Designing a nanobody against the ribonuclease P protein component

The starting design is a 118-residue nanobody set against the ribonuclease P protein component from Fastidiosibacteraceae. Every structure and binding effect here is computed, and none has been measured.

Target sequence: MQLNSLAKEFILDAKGFSLGFSRICQKVHTKHFSYLIAKGEDLHSGVGVITGKKKVKRAVQRNLCRRLNKEMFRQHKALFEKTMLIVVTNHNAARATKEELWHSINEFLAKYA

Starting nanobody: QVQLQESGGGLVQAGGSLRLSCAASGYTDDIAVMGWYRQAPGKEREFVAAIIWDAMLVYADSVKGRFTISRDNAKNTVYLQMNSLKPEDTAVYYCAALASGGGAREYWGQGTQVTVSS

Predicted starting complex, target first:
């Protein structure tokens, strides 16, 4: 199994974001990411990462933010049953190291789990 | 801090059209998502449409094909073009923004009334 990919069915498309925005029930904020959590018996598991060019100008950094949050989701799928996770990358992530980004992700997991 | 001001609501006959505007002012550089929710009397607020910073357009099933969300980047303004309006679209429409600077913060406008008569 490829470590850098999450099955397409778990990546939120426009319909997934619509459902997620309709059902937000919990929010968790960290230094580099804000997490919006939607739960429902009729929801499938999915993750969507919002990374704006205005906030994080370098494509490499935007891709890193997306990859790390998708990898976290893949590693912890059991925590996200019937859950849509929307991740918003804030400007603090623009110059953060991979290790600093993982710290925020682990902070989210500690608060969420 | 972001301030949102809606405009463009009003009374319209079924089948008609309205265009809502939401102008954002203040520290708008942090806005990652802008969109619309609505609330009919006695009902919970429901999602209508959103535009995500990277230009993904998102619609609730009940409005898809009839409503179009768009953005004027030069003016920090989001529009909701509402066509083929139905009486069940009657609600107060709220503009909402999700800002990502220093943590996700939700901002809401005061709302604009849309009334669709049969």
């Amino acid at each position: 199994m490829q470590l850098n990919s999450l099955a397409k069915e778990f990546i939120l498309d426009a319909k997934g974001f619509s459902l997620g925005f309709s059902r937000i029930c919990q929010k968790v904020h960290t230094k580099h990411f804000s997490y919006l959590i939607a739960k429902g018996e009729d929801l499938h598991s999915g993750v969507g990462v919002i990374t704006g060019k205005k906030k994080v100008k370098r494509a490499v950094q935007r891709n890193l933010c997306r990859r790390l949050n998708k990898e976290m989701f893949r590693q912890h799928k059991a925590l996200f049953e019937k859950t849509m996770l929307i991740v918003v990358t804030n400007h603090n992530a623009a110059r953060a190291t991979k290790e600093e980004l993982w710290h925020s992700i682990n902070e989210f997991l500690a608060k969420y789990a | 801090q972001v301030q949102l001001q809606e405009s463009g609501g009003g009374l319209v006959q079924a089948g008609g059209s309205l265009r809502l505007s939401c102008a954002a002012s203040g520290y708008t550089d942090d806005i990652a998502v802008m969109g619309w929710y609505r609330q009919a009397p006695g009902k919970e607020r429901e999602f209508v449409a959103a535009i995500i910073w990277d230009a993904m357009l998102v619609y609730a099933d009940s409005v898809k094909g009839r409503f179009t969300i768009s953005r004027d980047n030069a003016k920090n303004t989001v529009y909701l073009q509402m066509n083929s309006l139905k009486p069940e679209d009657t609600a107060v429409y709220y503009c909402a923004a999700l800002a990502s600077g220093g943590g996700a913060r939700e901002y809401w406008g005061q709302g604009t009334q849309v009334t669709v008569s049969s």

Numbering runs sequentially along each chain rather than following an antibody scheme. The binder's V33, Y37, F47, I52, M56, V58 and Y59 meet the helical stretch of the target from A14 to S22. Binder D29, D30 and W53 reach the loop spanning target G52 to K55, while in CDR3, S100 rests on target N90 and E106 pairs with target K27. All substitutions are in the binder, and each variant is built from and compared with the parent, the best design so far.

1. Problem: A32 in CDR1 grazes target I50 and V88. How does A32F compare with the parent in affinity? Solution: It is predicted to fall far short, and no reliable pose emerges. A phenyl ring probably needs more room than this site offers.

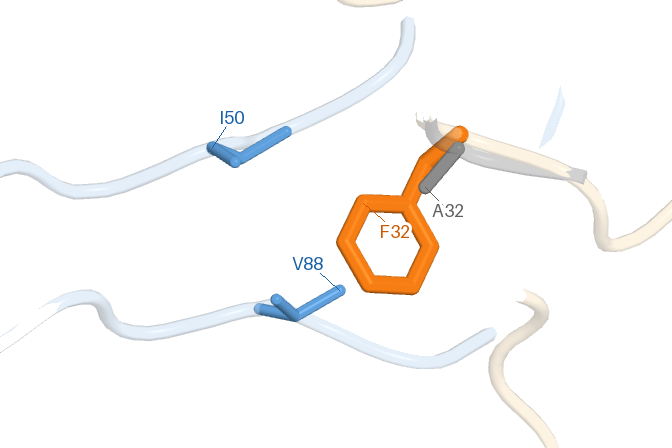
A32F on the parent's pose near target I50 and V88, with the old side chain gray, the new one orange and target residues blue. These views use one predicted model apiece and draw its polar contacts as dashes; the description keeps to bonds found in a majority of the models.

2. Problem: D29 in CDR1 forms a salt bridge with target K54 and a backbone hydrogen bond to target K55. Does D29V make the binder stick better? Solution: Yes, predicted binding improves, and this variant becomes the parent. V29 makes no lasting contact, but the binder shifts. I52 trades target F17 for V88, and W53 gains target K55 and a hydrogen bond to the target T89 backbone, while V33 and F47 each lose a contact. Releasing the salt bridge may let CDR2 seat more favorably.

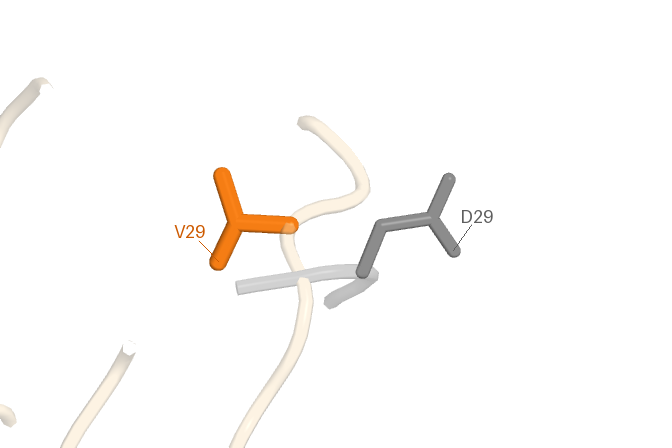
D29V, with the old binder laid onto the new pose and no target residue near enough to draw.

3. Problem: In CDR3, L98 lies against target H29 and S100 against target N90. Is L98M/S100K predicted to be the better binder? Solution: No, it is predicted worse. M98 packs against target I24, K27 and L36, while K100 only brushes target H29. Losing the N90 contact or adding positive charge to a lysine-rich interface could be responsible, but the two substitutions cannot be separated.

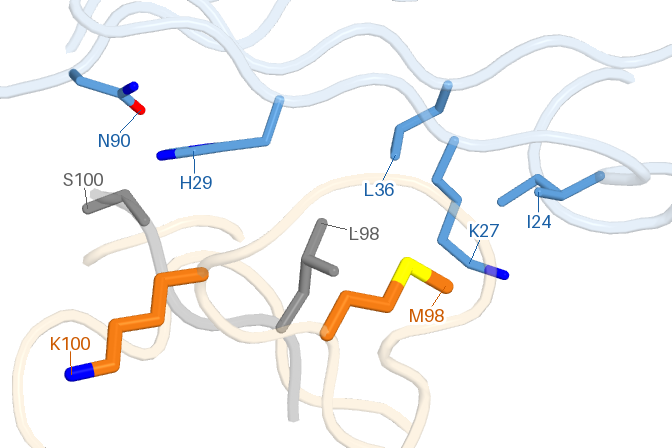
L98M/S100K with target I24, K27, H29, L36 and N90.

4. Problem: D54 in CDR2 touches target K54, and S100 touches target N90. How does D54P/S100V measure up to the parent? Solution: Its computed affinity is far lower, with no dependable placement on the target. Both substitutions remove polar groups, and proline also constrains the backbone, so either could be at fault.

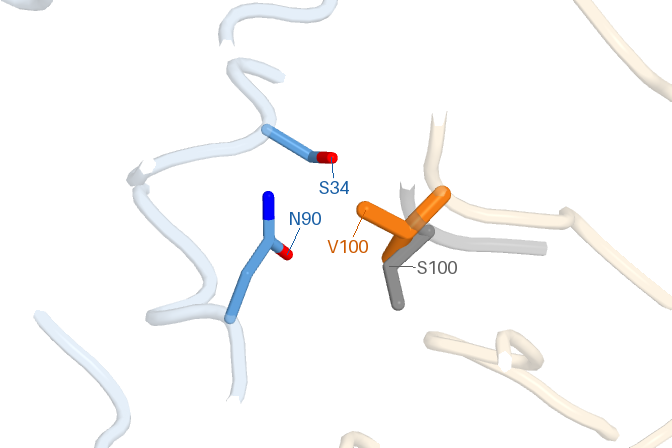
S100V laid onto the parent's pose, with target S34 and N90.

5. Problem: D54 lies against target K54, and E106 makes a salt bridge with target K27. Does D54S/E106L tighten binding? Solution: No, predicted binding is much weaker, and the pose is uncertain. Two negative charges beside target lysines disappear together, which plausibly costs electrostatic attraction.

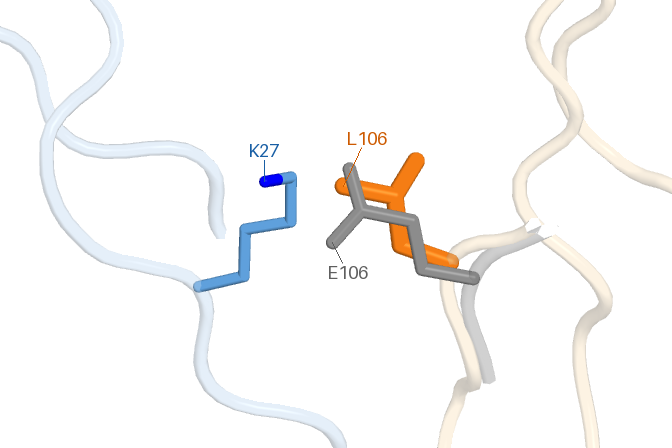
E106L laid onto the parent's pose, with target K27.

6. Problem: A55 in CDR2 skims target I50, T51 and G52, and G101 in CDR3 skims target N90. Is A55V/G101E expected to bind better? Solution: No, it is expected to bind worse. V55 packs against target G52 and V33 regains target F21, but E101 finds no steady partner and S100 leaves target N90. An acid without a partner may add little, though the cause remains unresolved.

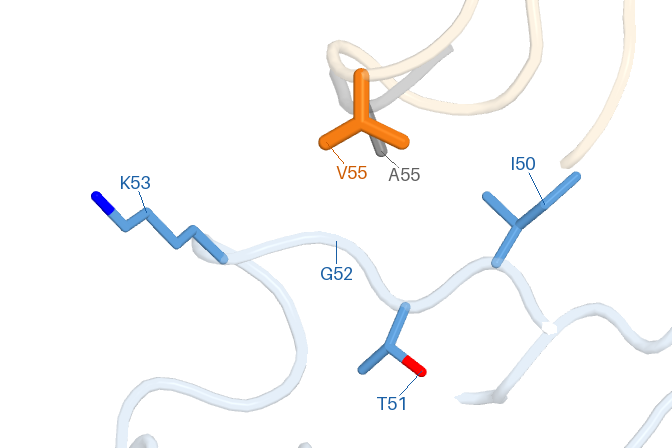
A55V with target I50, T51, G52 and K53.

7. Problem: In CDR3, G101 only grazes target N90, and R105 has no consistent contact. How does G101N/R105I compare with the parent? Solution: It is predicted to outperform it by a wide margin and becomes the new parent. N101 packs against target N90 and H91, hydrogen-bonds to H91 and its backbone, and makes a backbone hydrogen bond to target H29. The I105 backbone bonds to target K27. Elsewhere, F47 regains target S18 and D54 reaches target G52, while L98 and S100 lose their packing contacts. Asparagine's amide can both donate and accept hydrogen bonds, which seems to suit this polar patch, but removing arginine's charge may also help.

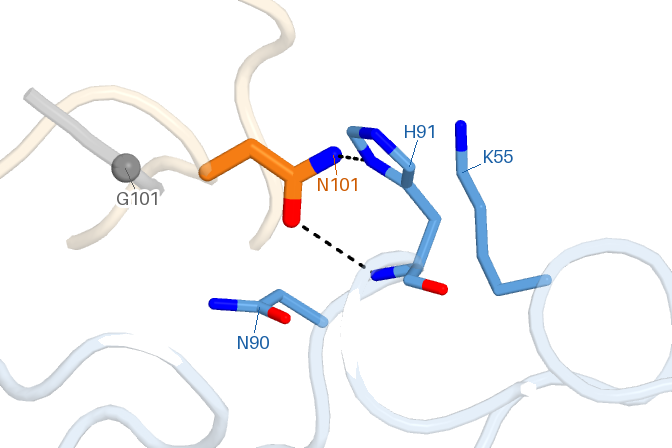
G101N with target K55, N90 and H91.

8. Problem: In CDR2, W53 contacts target G52, K55 and V88 and bonds to the T89 backbone, while M56 covers target F17 and I50. Does W53D/M56L improve binding? Solution: No, modelled binding drops sharply. The pose moves, leaving D53 with only target G52 and L56 with only target F17, and I52 loses target V88. Aspartate probably cannot replace tryptophan's broad surface, although M56L may share the blame.

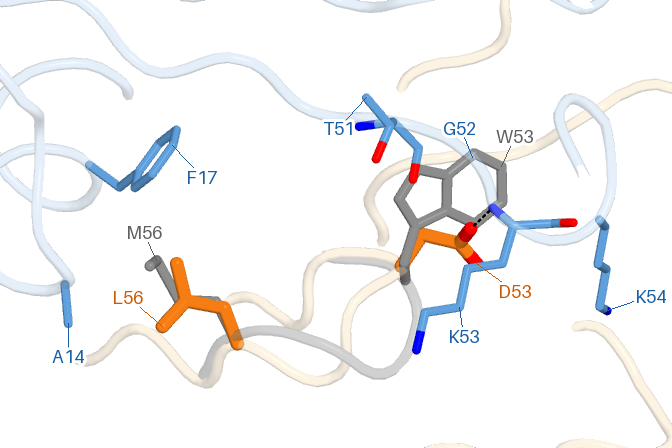
W53D/M56L, with the old binder laid onto the new pose, beside target A14, F17 and T51 to K54.

9. Problem: V33 in CDR1 packs against target F21, and E106 pairs with target K27. Is V33P/E106D predicted to be the stronger binder? Solution: No, it is predicted far weaker. D106 keeps the salt bridge, but P33 hardly reaches target F21, I52 loses target V88, and W53 loses target G52 and T89. Either proline's rigidity or the shorter acid could be pulling CDR2 out of place.

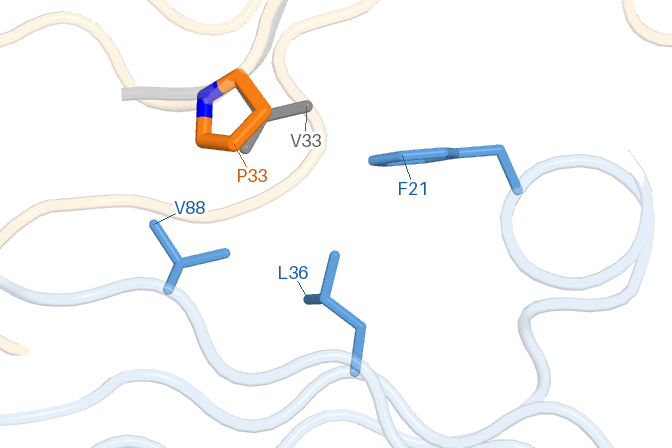
V33P with target F21, L36 and V88.

10. Problem: A32 lightly touches target V88, and A104 in CDR3 lightly touches target H29. Where does A32P/A104Y stand against the parent? Solution: Its predicted affinity is far below the parent's. P32 packs against target V88, and Y104 against target H29, S34 and V88, with a backbone hydrogen bond to H29. However, the binder shifts, I52 and W53 both lose target V88, and W53 loses its bond to target T89. The new contacts appear to displace more valuable ones.

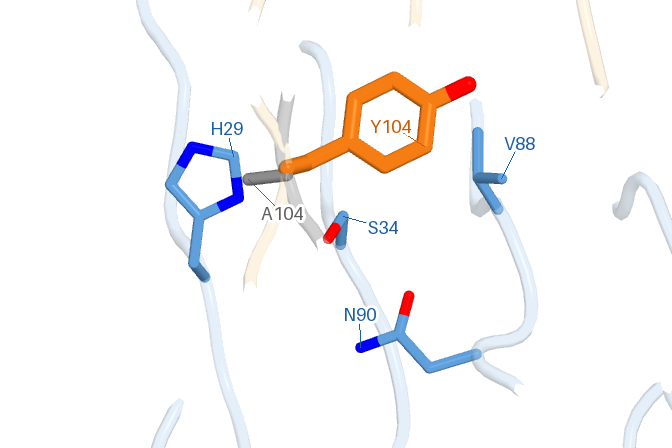
A104Y, with the old binder laid onto the new pose, near target H29, S34, V88 and N90.

11. Problem: V58 in CDR2 sits against target F17, S18 and F21. Does V58N help the binder hold on? Solution: No, predicted binding is much worse, and no trustworthy pose is found. A polar amide is probably a poor replacement for valine against two phenylalanine rings.

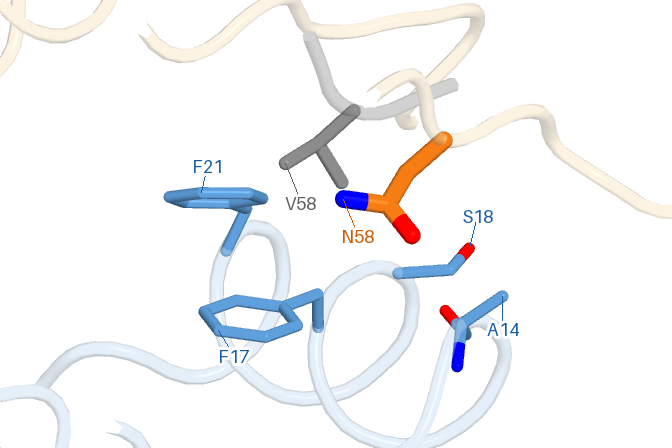
V58N with target A14, F17, S18 and F21.

12. Problem: V29 has no stable contact, and A32 brushes target V88. Is V29D/A32V expected to be the better binder? Solution: No, it is expected to be worse. D29 restores the salt bridge with target K54 and V32 packs against target I50, but the pose shifts and I52 swaps target V88 for F17. This partly reverses the changes in variant 2, suggesting that the bridge favors a poorer seating, though A32V may contribute.

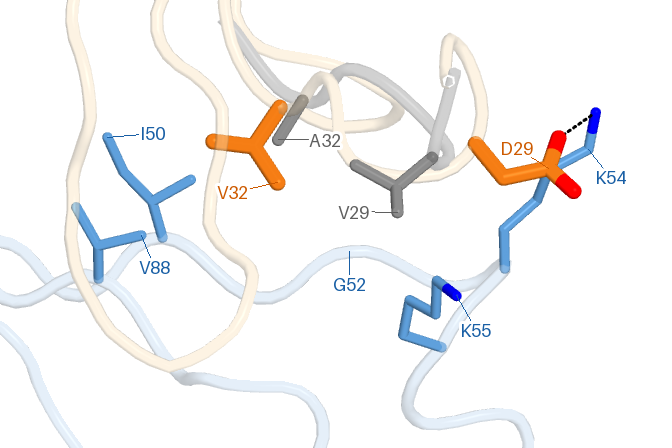
V29D/A32V, with the old binder laid onto the new pose, near target I50, G52, K54, K55 and V88.

13. Problem: I52 in CDR2 contacts target F21, I50 and V88. D54 touches target G52 and K54 and hydrogen-bonds to the backbone of target K53 and K54. How does I52V/D54T compare with the parent? Solution: It falls far short in predicted affinity. V52 no longer reaches target V88, T54 makes no steady contact, and I105 loses its bond to target K27. Both reduced nonpolar packing and lost hydrogen bonds may matter.

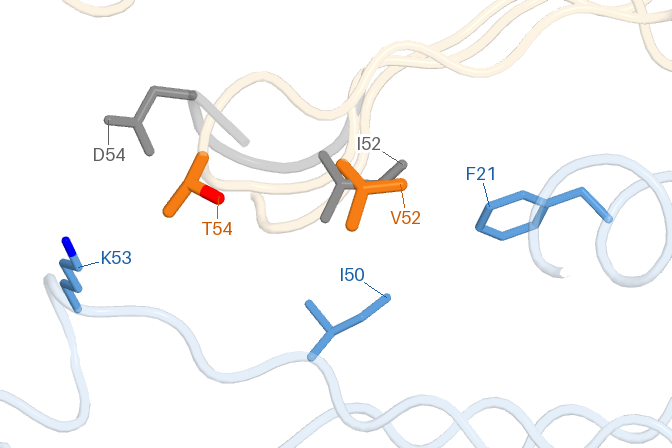
I52V/D54T, with the old binder laid onto the new pose, near target F21, I50 and K53.

14. Problem: D54 bonds to the backbone of target K53 and K54, and G103 in CDR3 grazes target H29. Does D54I/G103E strengthen binding? Solution: No, computed binding is far weaker. I54 has no lasting contact, and E103 only skims target H29 and S34. G102 gains a backbone bond to target H29, but I105 loses its bond to target K27. Isoleucine cannot supply aspartate's hydrogen bonds, a likely cost, although every substitution tried at D54 has come with a second one.

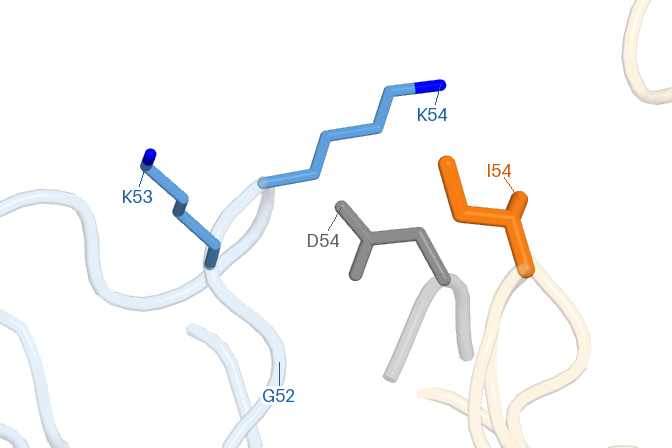
D54I with target G52, K53 and K54.

15. Problem: E106 forms a salt bridge with target K27. Is E106M predicted to bind more tightly? Solution: No, it is predicted to bind far more weakly. M106 scarcely meets target K27, and the binder moves, gaining contacts with target K54 and K55 while I52 and W53 leave target V88. Methionine has similar length but no charge, so the salt bridge probably helps hold the whole pose.

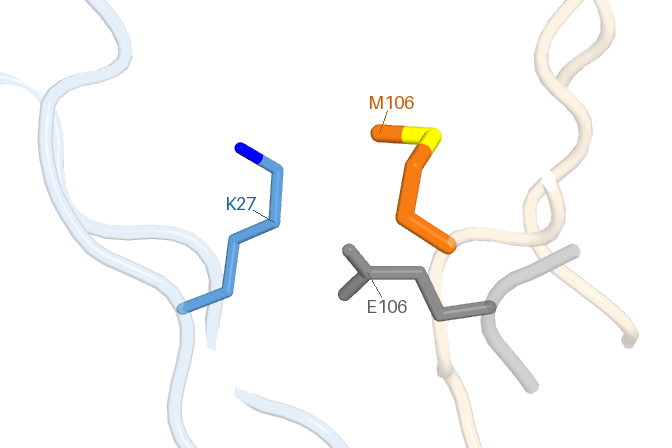
E106M, with the old binder laid onto the new pose, beside target K27.

16. Problem: N101 packs against target N90 and H91 and hydrogen-bonds to target H29 and H91. How does N101I fare against the parent? Solution: Its modelled affinity is much lower. I101 keeps only target N90, while W53 loses target G52 and I105 its bond to target K27. Since the side chains are similar in size, the amide's hydrogen bonding is probably what counts.

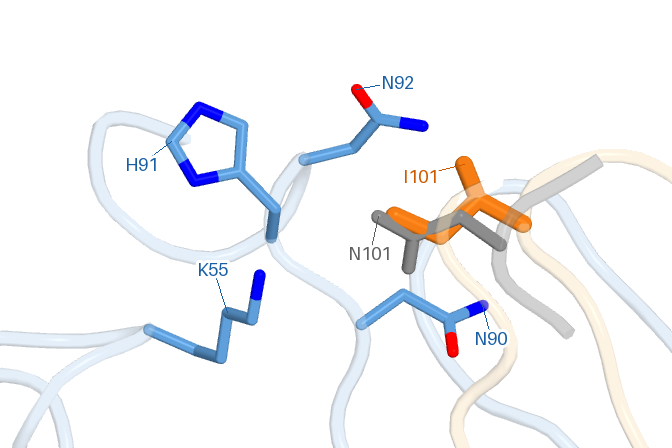
N101I with target K55, N90, H91 and N92.

17. Problem: D30 in CDR1 pairs with target K55, and the L98 backbone bonds to target K27. Does D30P/L98R make the binder stick better? Solution: No, predicted binding is far worse, without a credible pose. Proline removes an acid and arginine adds positive charge near a target lysine, and either could be damaging.

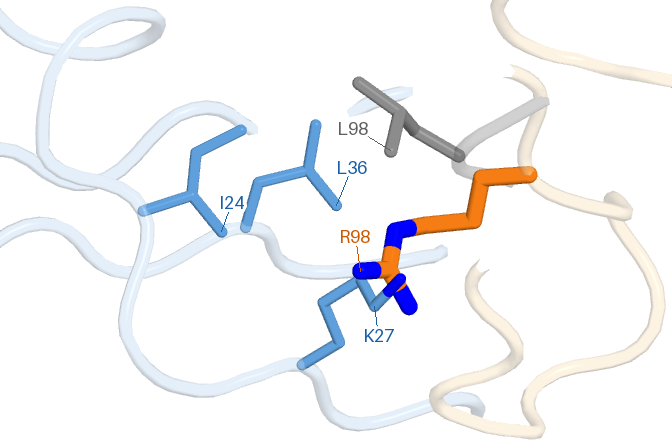
L98R laid onto the parent's pose, with target I24, K27 and L36.

18. Problem: L98 makes a backbone hydrogen bond to target K27. Is L98I expected to be the better binder? Solution: No, it is expected to be far worse. I98 keeps that bond, and the only contact lost is between binder A50 and target F21. Branching nearer the backbone may disturb the loop, but the contacts do not explain so large an effect.

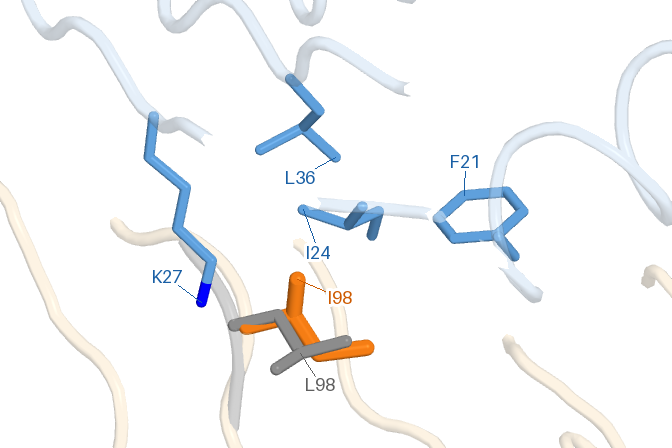
L98I with target F21, I24, K27 and L36.

The best design overall is variant 7, which carries D29V/G101N/R105I. It is predicted to bind far better than the starting design, and its interface is modelled with confidence.

Final nanobody: QVQLQESGGGLVQAGGSLRLSCAASGYTVDIAVMGWYRQAPGKEREFVAAIIWDAMLVYADSVKGRFTISRDNAKNTVYLQMNSLKPEDTAVYYCAALASNGGAIEYWGQGTQVTVSS

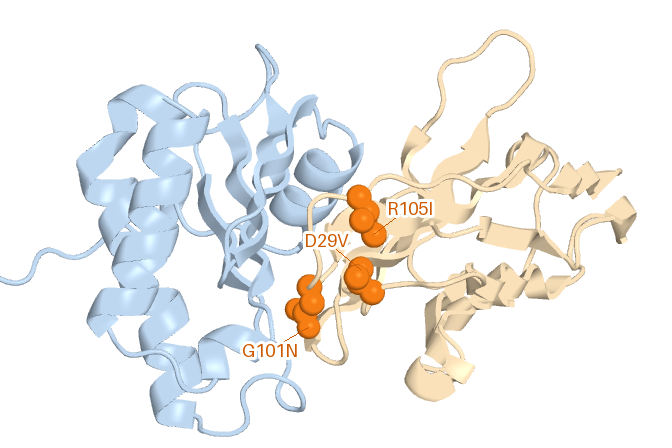
The final complex, with the target pale blue, the binder pale orange and the side chains that differ from the start as orange spheres.

Against this target, the predictions favor a nonpolar center held by specific polar contacts. Binder V33, F47, A50, I52, M56 and V58 cover the patch formed by target F17, F21, I50 and V88, and the large aromatic W53 spans target G52, K55 and V88. Around them, the predictions favor asparagine at binder position 101 for target H91, glutamate at 106 for target K27, and leucine at 98. With less direct evidence, they support keeping D54 against the target K53 and K54 backbone, D30 beside target K55, isoleucine at 105 and a small residue at 32.

They disfavor bulk at binder position 32, a polar amide at 58, and nonpolar replacements at 101 or 106, and every variant that introduces proline fares far worse. Even an added contact can be unhelpful: valine at 29 is predicted to beat a salt-bridging aspartate, apparently because it lets I52 and W53 settle against target V88 and T89.